# A nanobody against a bacterial O-acetyl-ADP-ribose deacetylase

The starting design is a nanobody (VHH) that sits against a strand and the neighbouring helices of a bacterial O-acetyl-ADP-ribose deacetylase. Every structure and binding effect here is computed, not measured.

Target: MLEACRRLGGCPTGEARLTEGYLLPARYVIHTVGPVWQGGDCGEPALLAACYRNSLALAARQGVASIAFPAISCGVYGYPLEAACALAVTTLRHWLSGCDHPLLEVRLVAFDALALRAYQRALEA

Starting design: QVQLVESGGGSVQAGGSLRLSCAASGNTSSISAIGWFRQAPGKEREGVAALSRHLGFTYYADSVKGRFTVSLDNAKNTVYLQMNSLKPEDTALYYCAANVDLSFILSAPEGRYDYWGQGTQVTVSA

Backbone model:
């Protein structure tokens, strides 16, 4: 069961709520809308990077120690997998190496072998 | 999987130095972080240092900052813990551990490390 945060950036109408009885250890769910791929000339890379940065900023403001990301926009939204994974890794590296933040761990979740290999290549570059 | 073997432990007088080694074998390309942990008699195991392979980030517990240094030799798949200015309080069984998730690890939280070595004893006499 997915528990949605009411608003990214500090839940404007209320706080995020955990449903007791969840088997997952997550305290919050951050909902972000990635770009639909339209060829790469409609600002999609910048929008995807913003999804990662804004989610990290929200997590940091909540004081959470860890966050996990799926491959944003790589399903029905059609962002090319290799490019999306590379952009995710680059964006996370820059953000995590920058200013002070409370995060102790950021995980990349790969749901199939293609995504796993794409992330591994990006991490090794 | 991943196997980890620590070495370099021993006895030393206070103020001395030791260098521990953690040799990794198996699917080492999957390693995202190596952490060093220690457990003194009668105490809980604690994180001492960690190295994140993908950020080049190193973490040190406050009790060892400025005295311990972690480094990686990629060609040998070996992580080192250089321990300087050793104190009797540093006496413990030292473990290395590896995280193999697709992750950026920025600390040494024990529950996030999947594979563990057998430990190497460090004894610091007054």
């Amino acid at each position: 069961m997915l528990e949605a945060c009411r608003r990214l950036g500090g839940c404007p109408t209320g706080e995020a709520r955990l449903t007791e009885g969840y088997l997952l250890p997550a305290r919050y769910v951050i909902h972000t809308v990635g770009p639909v791929w339209q060829g790469g000339d409609c600002g999609e890379p910048a929008l995807l990077a913003a999804c990662y940065r804004n989610s990290l900023a929200l997590a940091a403001r909540q004081g959470v120690a860890s966050i996990a990301f799926p491959a944003i926009s790589c399903g029905v939204y059609g962002y090319p997998l290799e490019a999306a994974c590379a952009l995710a890794v680059t964006t996370l590296r820059h953000w995590l190496s920058g200013c002070d933040h409370p995060l102790l761990e950021v995980r990349l979740v790969a749901f199939d072998a293609l995504a796993l290999r794409a992330y591994q290549r990006a991490l090794e570059a | 999987q991943v196997q980890l073997v620590e070495s370099g432990g021993g006895s030393v007088q206070a103020g001395g130095s030791l260098r521990l080694s953690c040799a990794a074998s198996g699917n080492t390309s999957s390693i995202s972080a190596i952490g060093w942990f220690r457990q003194a008699p009668g105490k809980e195991r604690e994180g001492v240092a960690a190295l994140s392979r993908h950020l080049g980030f190193t973490y040190y517990a406050d009790s060892v900052k400025g005295r311990f240094t972690v480094s990686l030799d990629n060609a040998k798949n070996t992580v080192y813990l250089q321990m300087n200015s050793l104190k009797p309080e540093d006496t413990a069984l030292y473990y290395c551990a590896a995280n193999v998730d697709l992750s950026f690890i920025l600390s040494a939280p024990e529950g996030r490390y999947d594979y563990w070595g057998q430990g190497t004893q460090v004894t610091v006499s007054a």

Residues are numbered sequentially along each chain, not by an antibody scheme. In the binder's CDR3 loop, L102, F104 and L106 form backbone hydrogen bonds with target L108, V106 and L104, respectively, like an added strand. From CDR2, H54 and L55 reach the target's helices.

Each trial mutates the best design so far, and its mutations carry forward only if predicted binding improves.

## The CDR3 strand

Q: Binder F104 nestles among target L92, R93, L96, V106 and L123. What does F to V at position 104 do?

A: Predicted affinity falls, and no reliable pose emerges. Valine is probably too short to fill this largely hydrophobic pocket.

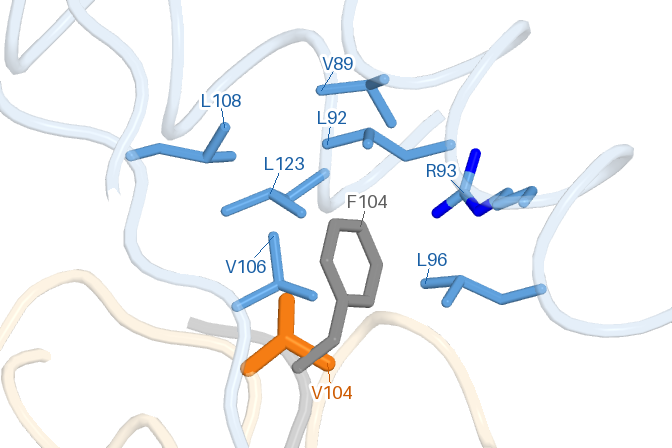
F to V at position 104, with the old side chain gray, the new one orange, and target residues including L92, L96 and V106 blue. Here and below, any dashes link polar atoms that lie close in one sampled model; the text follows the consensus of the predictions, so the two can differ.

Q: Binder I105 rests against target E105. What follows from I to Q at position 105?

A: Predicted affinity falls sharply, and the binder's placement becomes uncertain. Isoleucine's branched side chain may help hold the strand's shape, though its contact alone does not explain the loss.

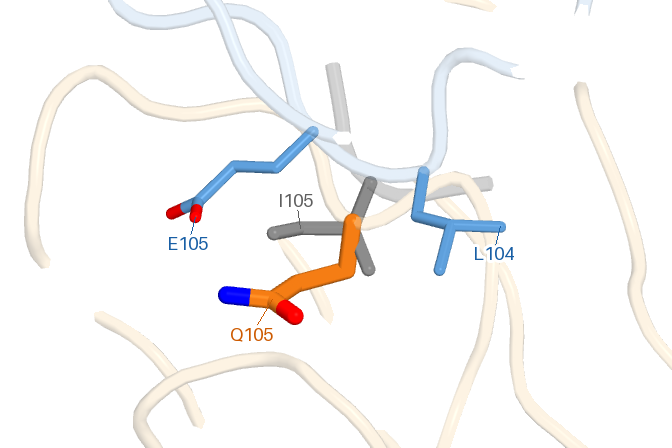
I to Q at position 105, beside target L104 and E105.

Q: Binder D101 lies near target E105, which is also negative. How does D to A at position 101 fare?

A: Predicted affinity is about the same, so D101 stays. Alanine makes no lasting target contact, and the result suggests that the repulsion costs little.

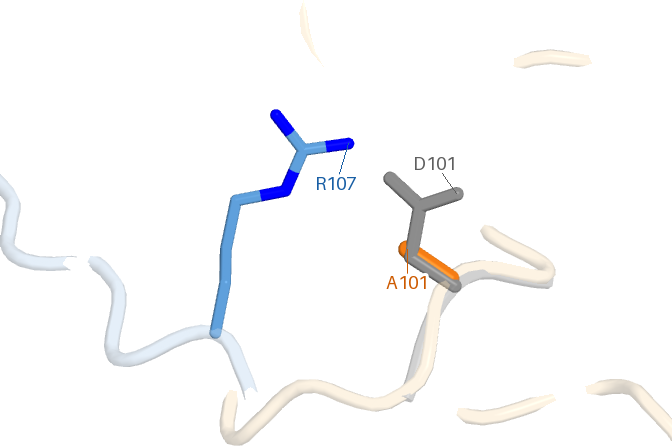
D to A at position 101, with target R107.

Q: What about F to N at position 104, replacing the ring between target L92, L96 and L123?

A: This mutation is predicted to weaken binding and gives no dependable pose. A small polar amide likely suits these leucines poorly.

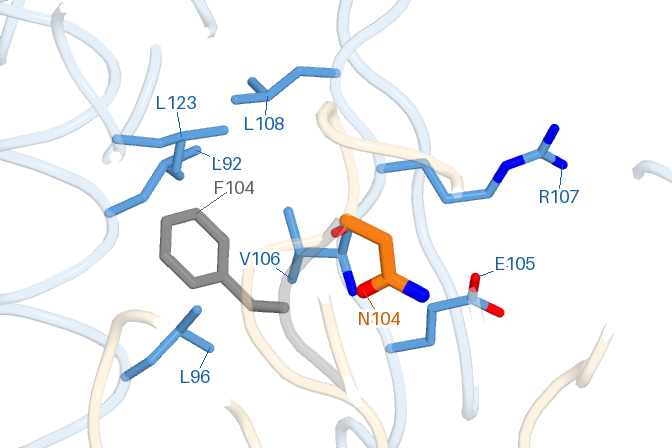
F to N at position 104, overlaid on the earlier pose, with target L92, L96 and L123.

Q: In that same pocket, what happens with F to D at position 104?

A: Predicted affinity falls steeply, with no settled pose. Burying a charge probably adds to the cost of losing the ring.

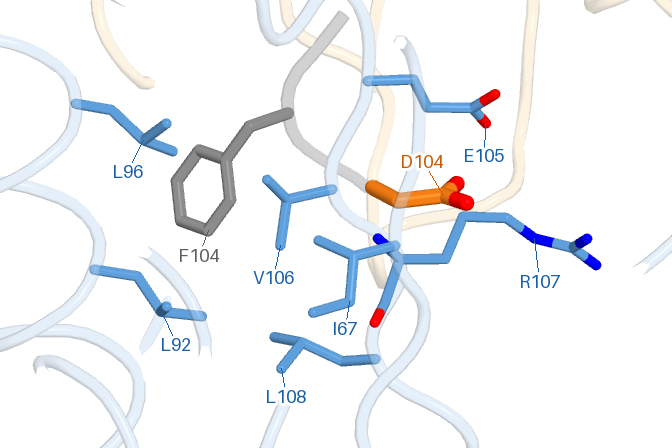
F to D at position 104, overlaid on the earlier pose, with target L92, L96 and V106.

Q: Binder L106 touches target loop residues L103 and L104. What does L to F at position 106 bring?

A: Predicted affinity rises, and F106 carries forward. It keeps the backbone bond and contacts target L96, H101 and L104, so the larger ring plausibly bridges loop and helix. Binder S103 also trades its contact with target R107 for a hydrogen bond to E105.

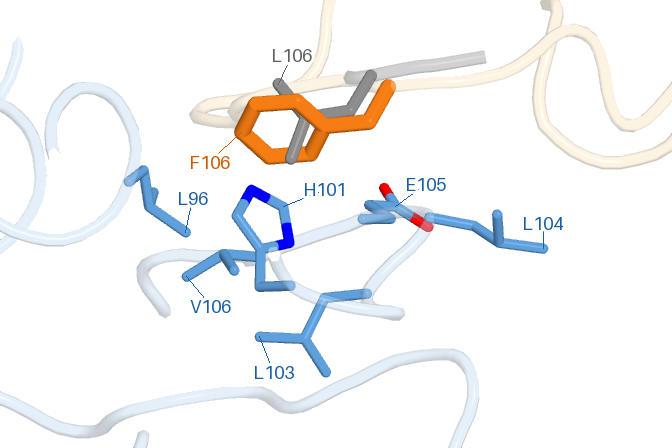
L to F at position 106, among target L96, H101, L103 and L104.

## CDR2 and CDR3 at the helices

Q: Binder R53 forms a salt bridge with target E124, while binder F106 meets target L96, H101 and L104. How do R to K at position 53 and F to Y at position 106 fare together?

A: The pair is predicted to weaken binding greatly, leaving no trustworthy pose. Lysine may bridge less well, or tyrosine's hydroxyl may fit badly; this trial cannot separate them.

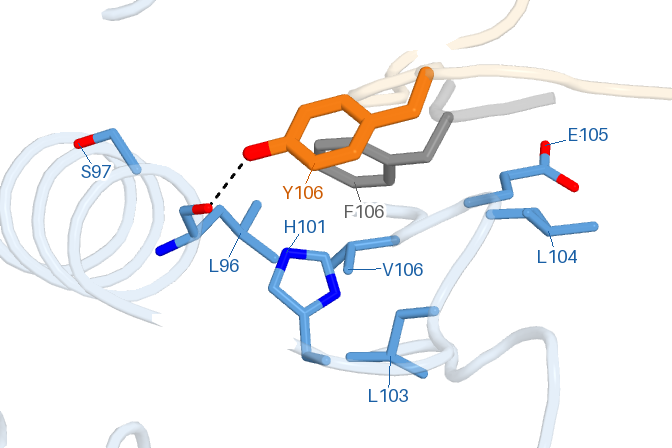
F to Y at position 106, near target L96, H101 and L104.

Q: Binder F104 spans the pocket from target V106 to L123. What is the effect of F to I at position 104?

A: Predicted affinity falls. Isoleucine keeps the backbone bond to target V106 but packs only against L96, while binder L55 picks up target L123. Hydrophobic character without the ring's reach seems insufficient.

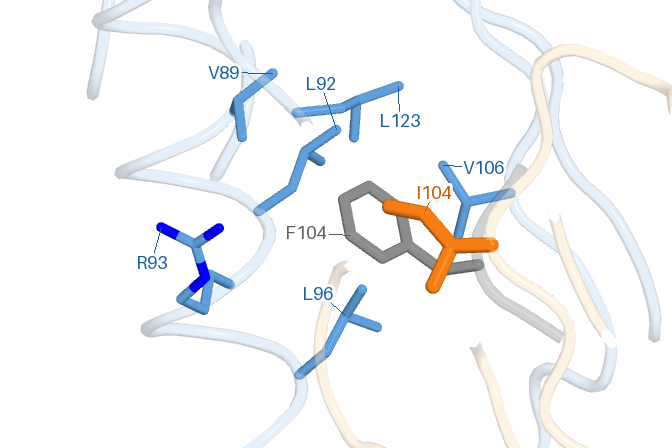
F to I at position 104, with target L92, L96, V106 and L123.

Q: Binder H54 has a backbone hydrogen bond to target R93 and touches L123. Binder S107 touches target L104, and binder P109 has no consistent partner. What comes of combining H to W at position 54, S to G at position 107 and P to R at position 109?

A: Together they are predicted to strengthen binding, and all three are kept. W54 retains histidine's contacts and adds target E124, while R109 takes over target L104 as G107 lets go. Binder D101 gains a salt bridge to target R107, and binder F104 loses contact with target R93. The broader ring may help, but no single mutation can be credited.

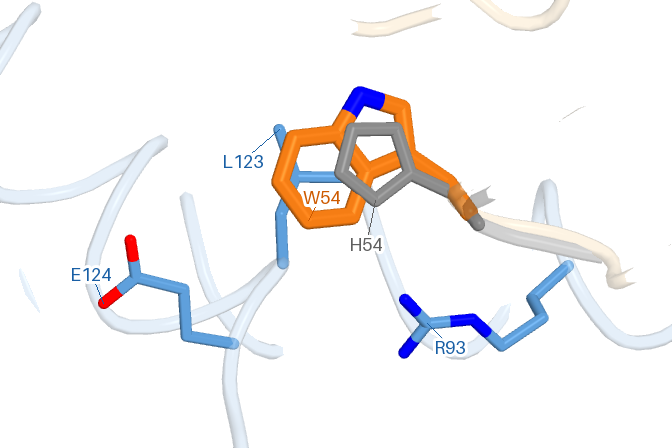
H to W at position 54, against target R93, L123 and E124.

Q: The side chain of binder L102 lies against target L108, L116 and Y119. What does L to F at position 102 do?

A: Predicted affinity falls a long way, and the binder cannot be placed reliably. This site may be too tight for a ring.

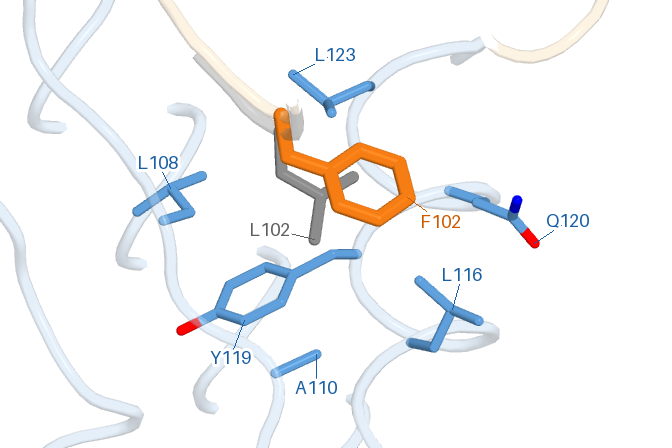
L to F at position 102, with target L108, L116 and Y119.

Q: Binder L55 leans on target R93 and L96. How does L to M at position 55 fare?

A: It is predicted to strengthen binding and joins the best design so far. Methionine keeps those contacts and reaches target S97, perhaps because its flexible chain follows the helix surface. Binder D101 also gains packing against target R107.

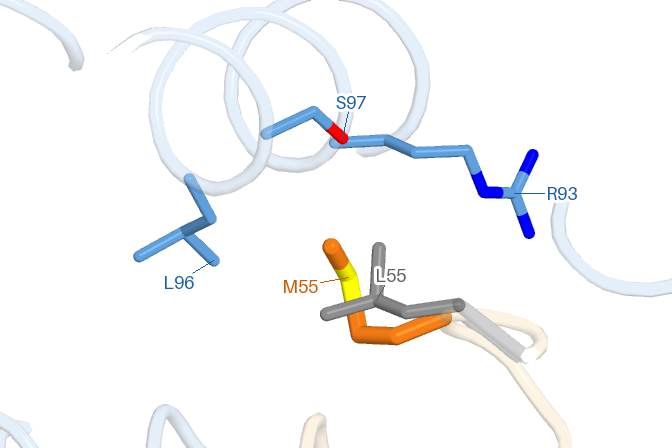
L to M at position 55, along target R93, L96 and S97.

Q: With binder M55 covering target R93, L96 and S97, what follows from M to Y at position 55?

A: Predicted affinity falls sharply, and no convincing pose remains. A bulky, rigid ring probably cannot fit where leucine and methionine do.

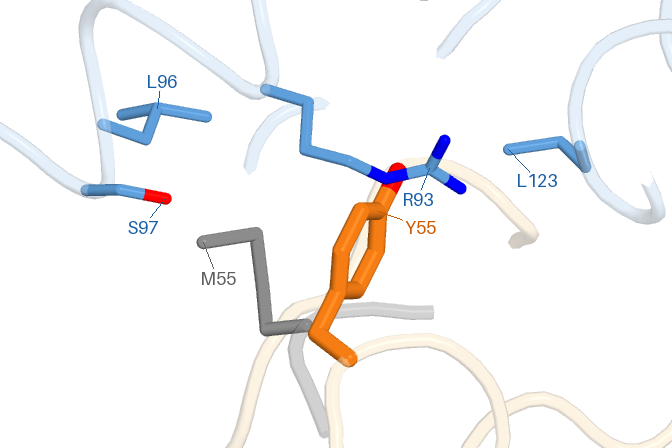
M to Y at position 55, overlaid on the earlier pose, with target R93, L96 and S97.

Q: Binder W54 lies over target L123 and E124, its backbone bonded to R93. What about W to L at position 54?

A: This is predicted to weaken binding severely, leaving the pose unresolved. Since histidine and tryptophan both sit here, a flat ring may matter.

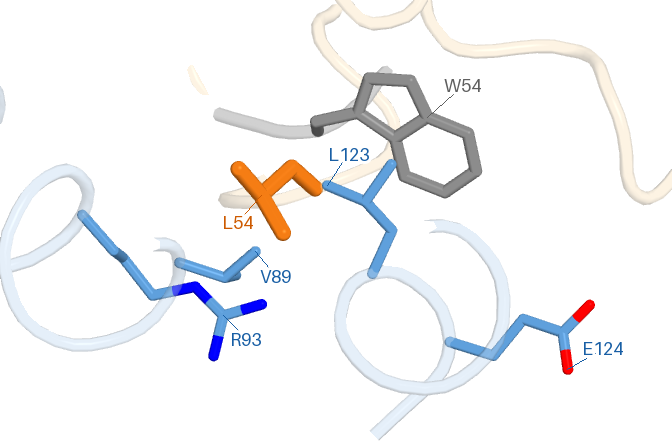
W to L at position 54, near target R93, L123 and E124.

## Around target L104, E105 and R107

Q: Binder R112 touches target E105 and forms a salt bridge with it. What does R to Y at position 112 do?

A: Predicted affinity hardly moves, so the mutation is not kept. Tyrosine contacts target L104 and E105, while binder R109 loses target L104. The new packing may offset the lost interactions.

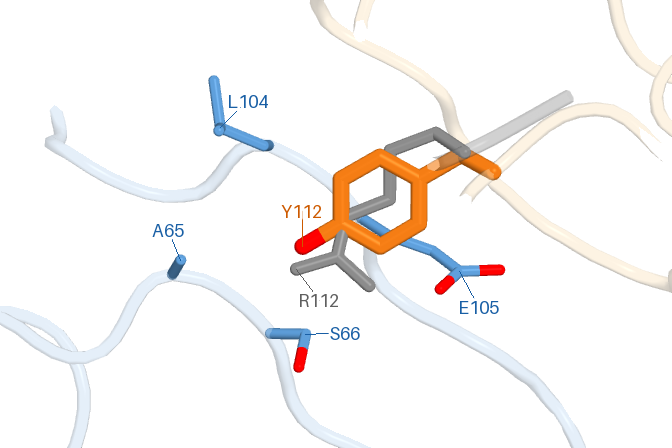
R to Y at position 112, beside target L104 and E105.

Q: Binder D101 pairs with target R107 close to the like-charged E105, and binder R112 pairs with that E105. How do D to Q at position 101 and R to L at position 112 fare together?

A: Predicted affinity rises, and both carry forward. The salt bridges disappear, but Q101 still touches target R107 and L112 settles against target L104. Hydrophobic packing or reduced repulsion could be responsible; neither mutation is tested alone.

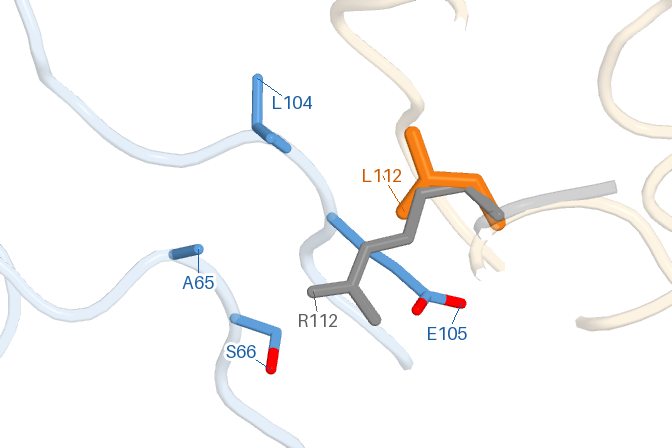
R to L at position 112, beside target L104 and E105.

Q: Binder W54 meets target R93, L123 and E124, binder S103 hydrogen-bonds to target E105, and binder F104 fills the leucine-lined pocket. What results from W to V at position 54, S to V at position 103 and F to Y at position 104?

A: Predicted affinity falls heavily, with no clear pose. A lost ring, a lost hydrogen bond or a buried hydroxyl could each contribute.

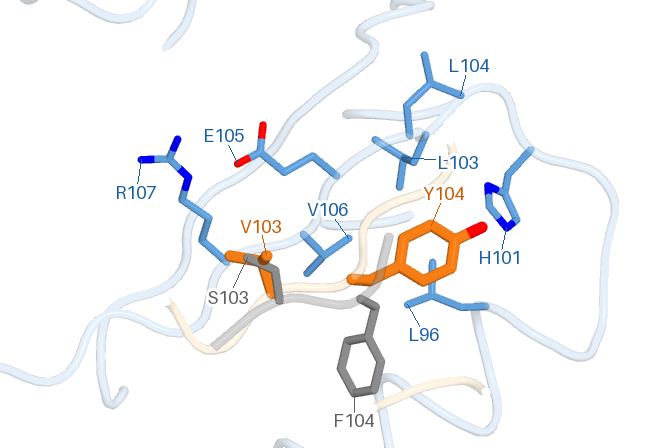
F to Y at position 104 and S to V at position 103, with target L96, E105, V106 and R107.

## The whole interface

The overall best design carries W54, M55, Q101, F106, G107, R109 and L112. Its predicted affinity is far above the starting design's, and its interface is modelled with confidence.

Final design: QVQLVESGGGSVQAGGSLRLSCAASGNTSSISAIGWFRQAPGKEREGVAALSRWMGFTYYADSVKGRFTVSLDNAKNTVYLQMNSLKPEDTALYYCAANVQLSFIFGAREGLYDYWGQGTQVTVSA

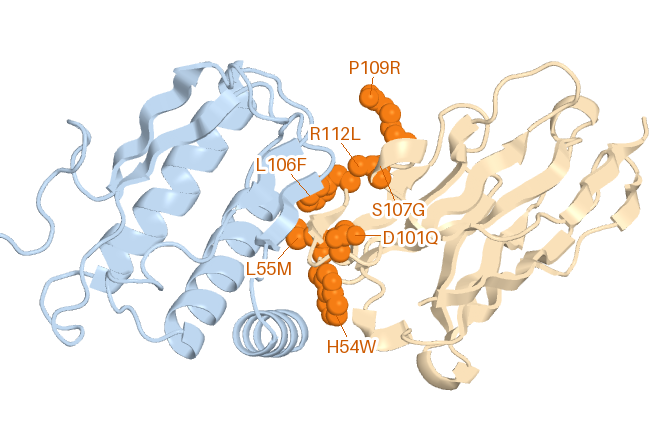
The final complex, with the target pale blue, the binder pale orange and side chains that differ from the start as orange spheres.

## What this target wants

The predictions favor a CDR3 that pairs with the target's backbone through binder positions 102, 104 and 106. They prefer leucine at 102, phenylalanine at 104 and 106, and isoleucine at 105. In CDR2, they favor an aromatic ring at 54 and flexible methionine at 55. The salt bridges at binder positions 101 and 112 appear dispensable, with glutamine and leucine favored as a pair.

They argue against smaller, polar or charged residues at binder position 104, glutamine at 105, leucine at 54, and bulky rings at 102 or 55.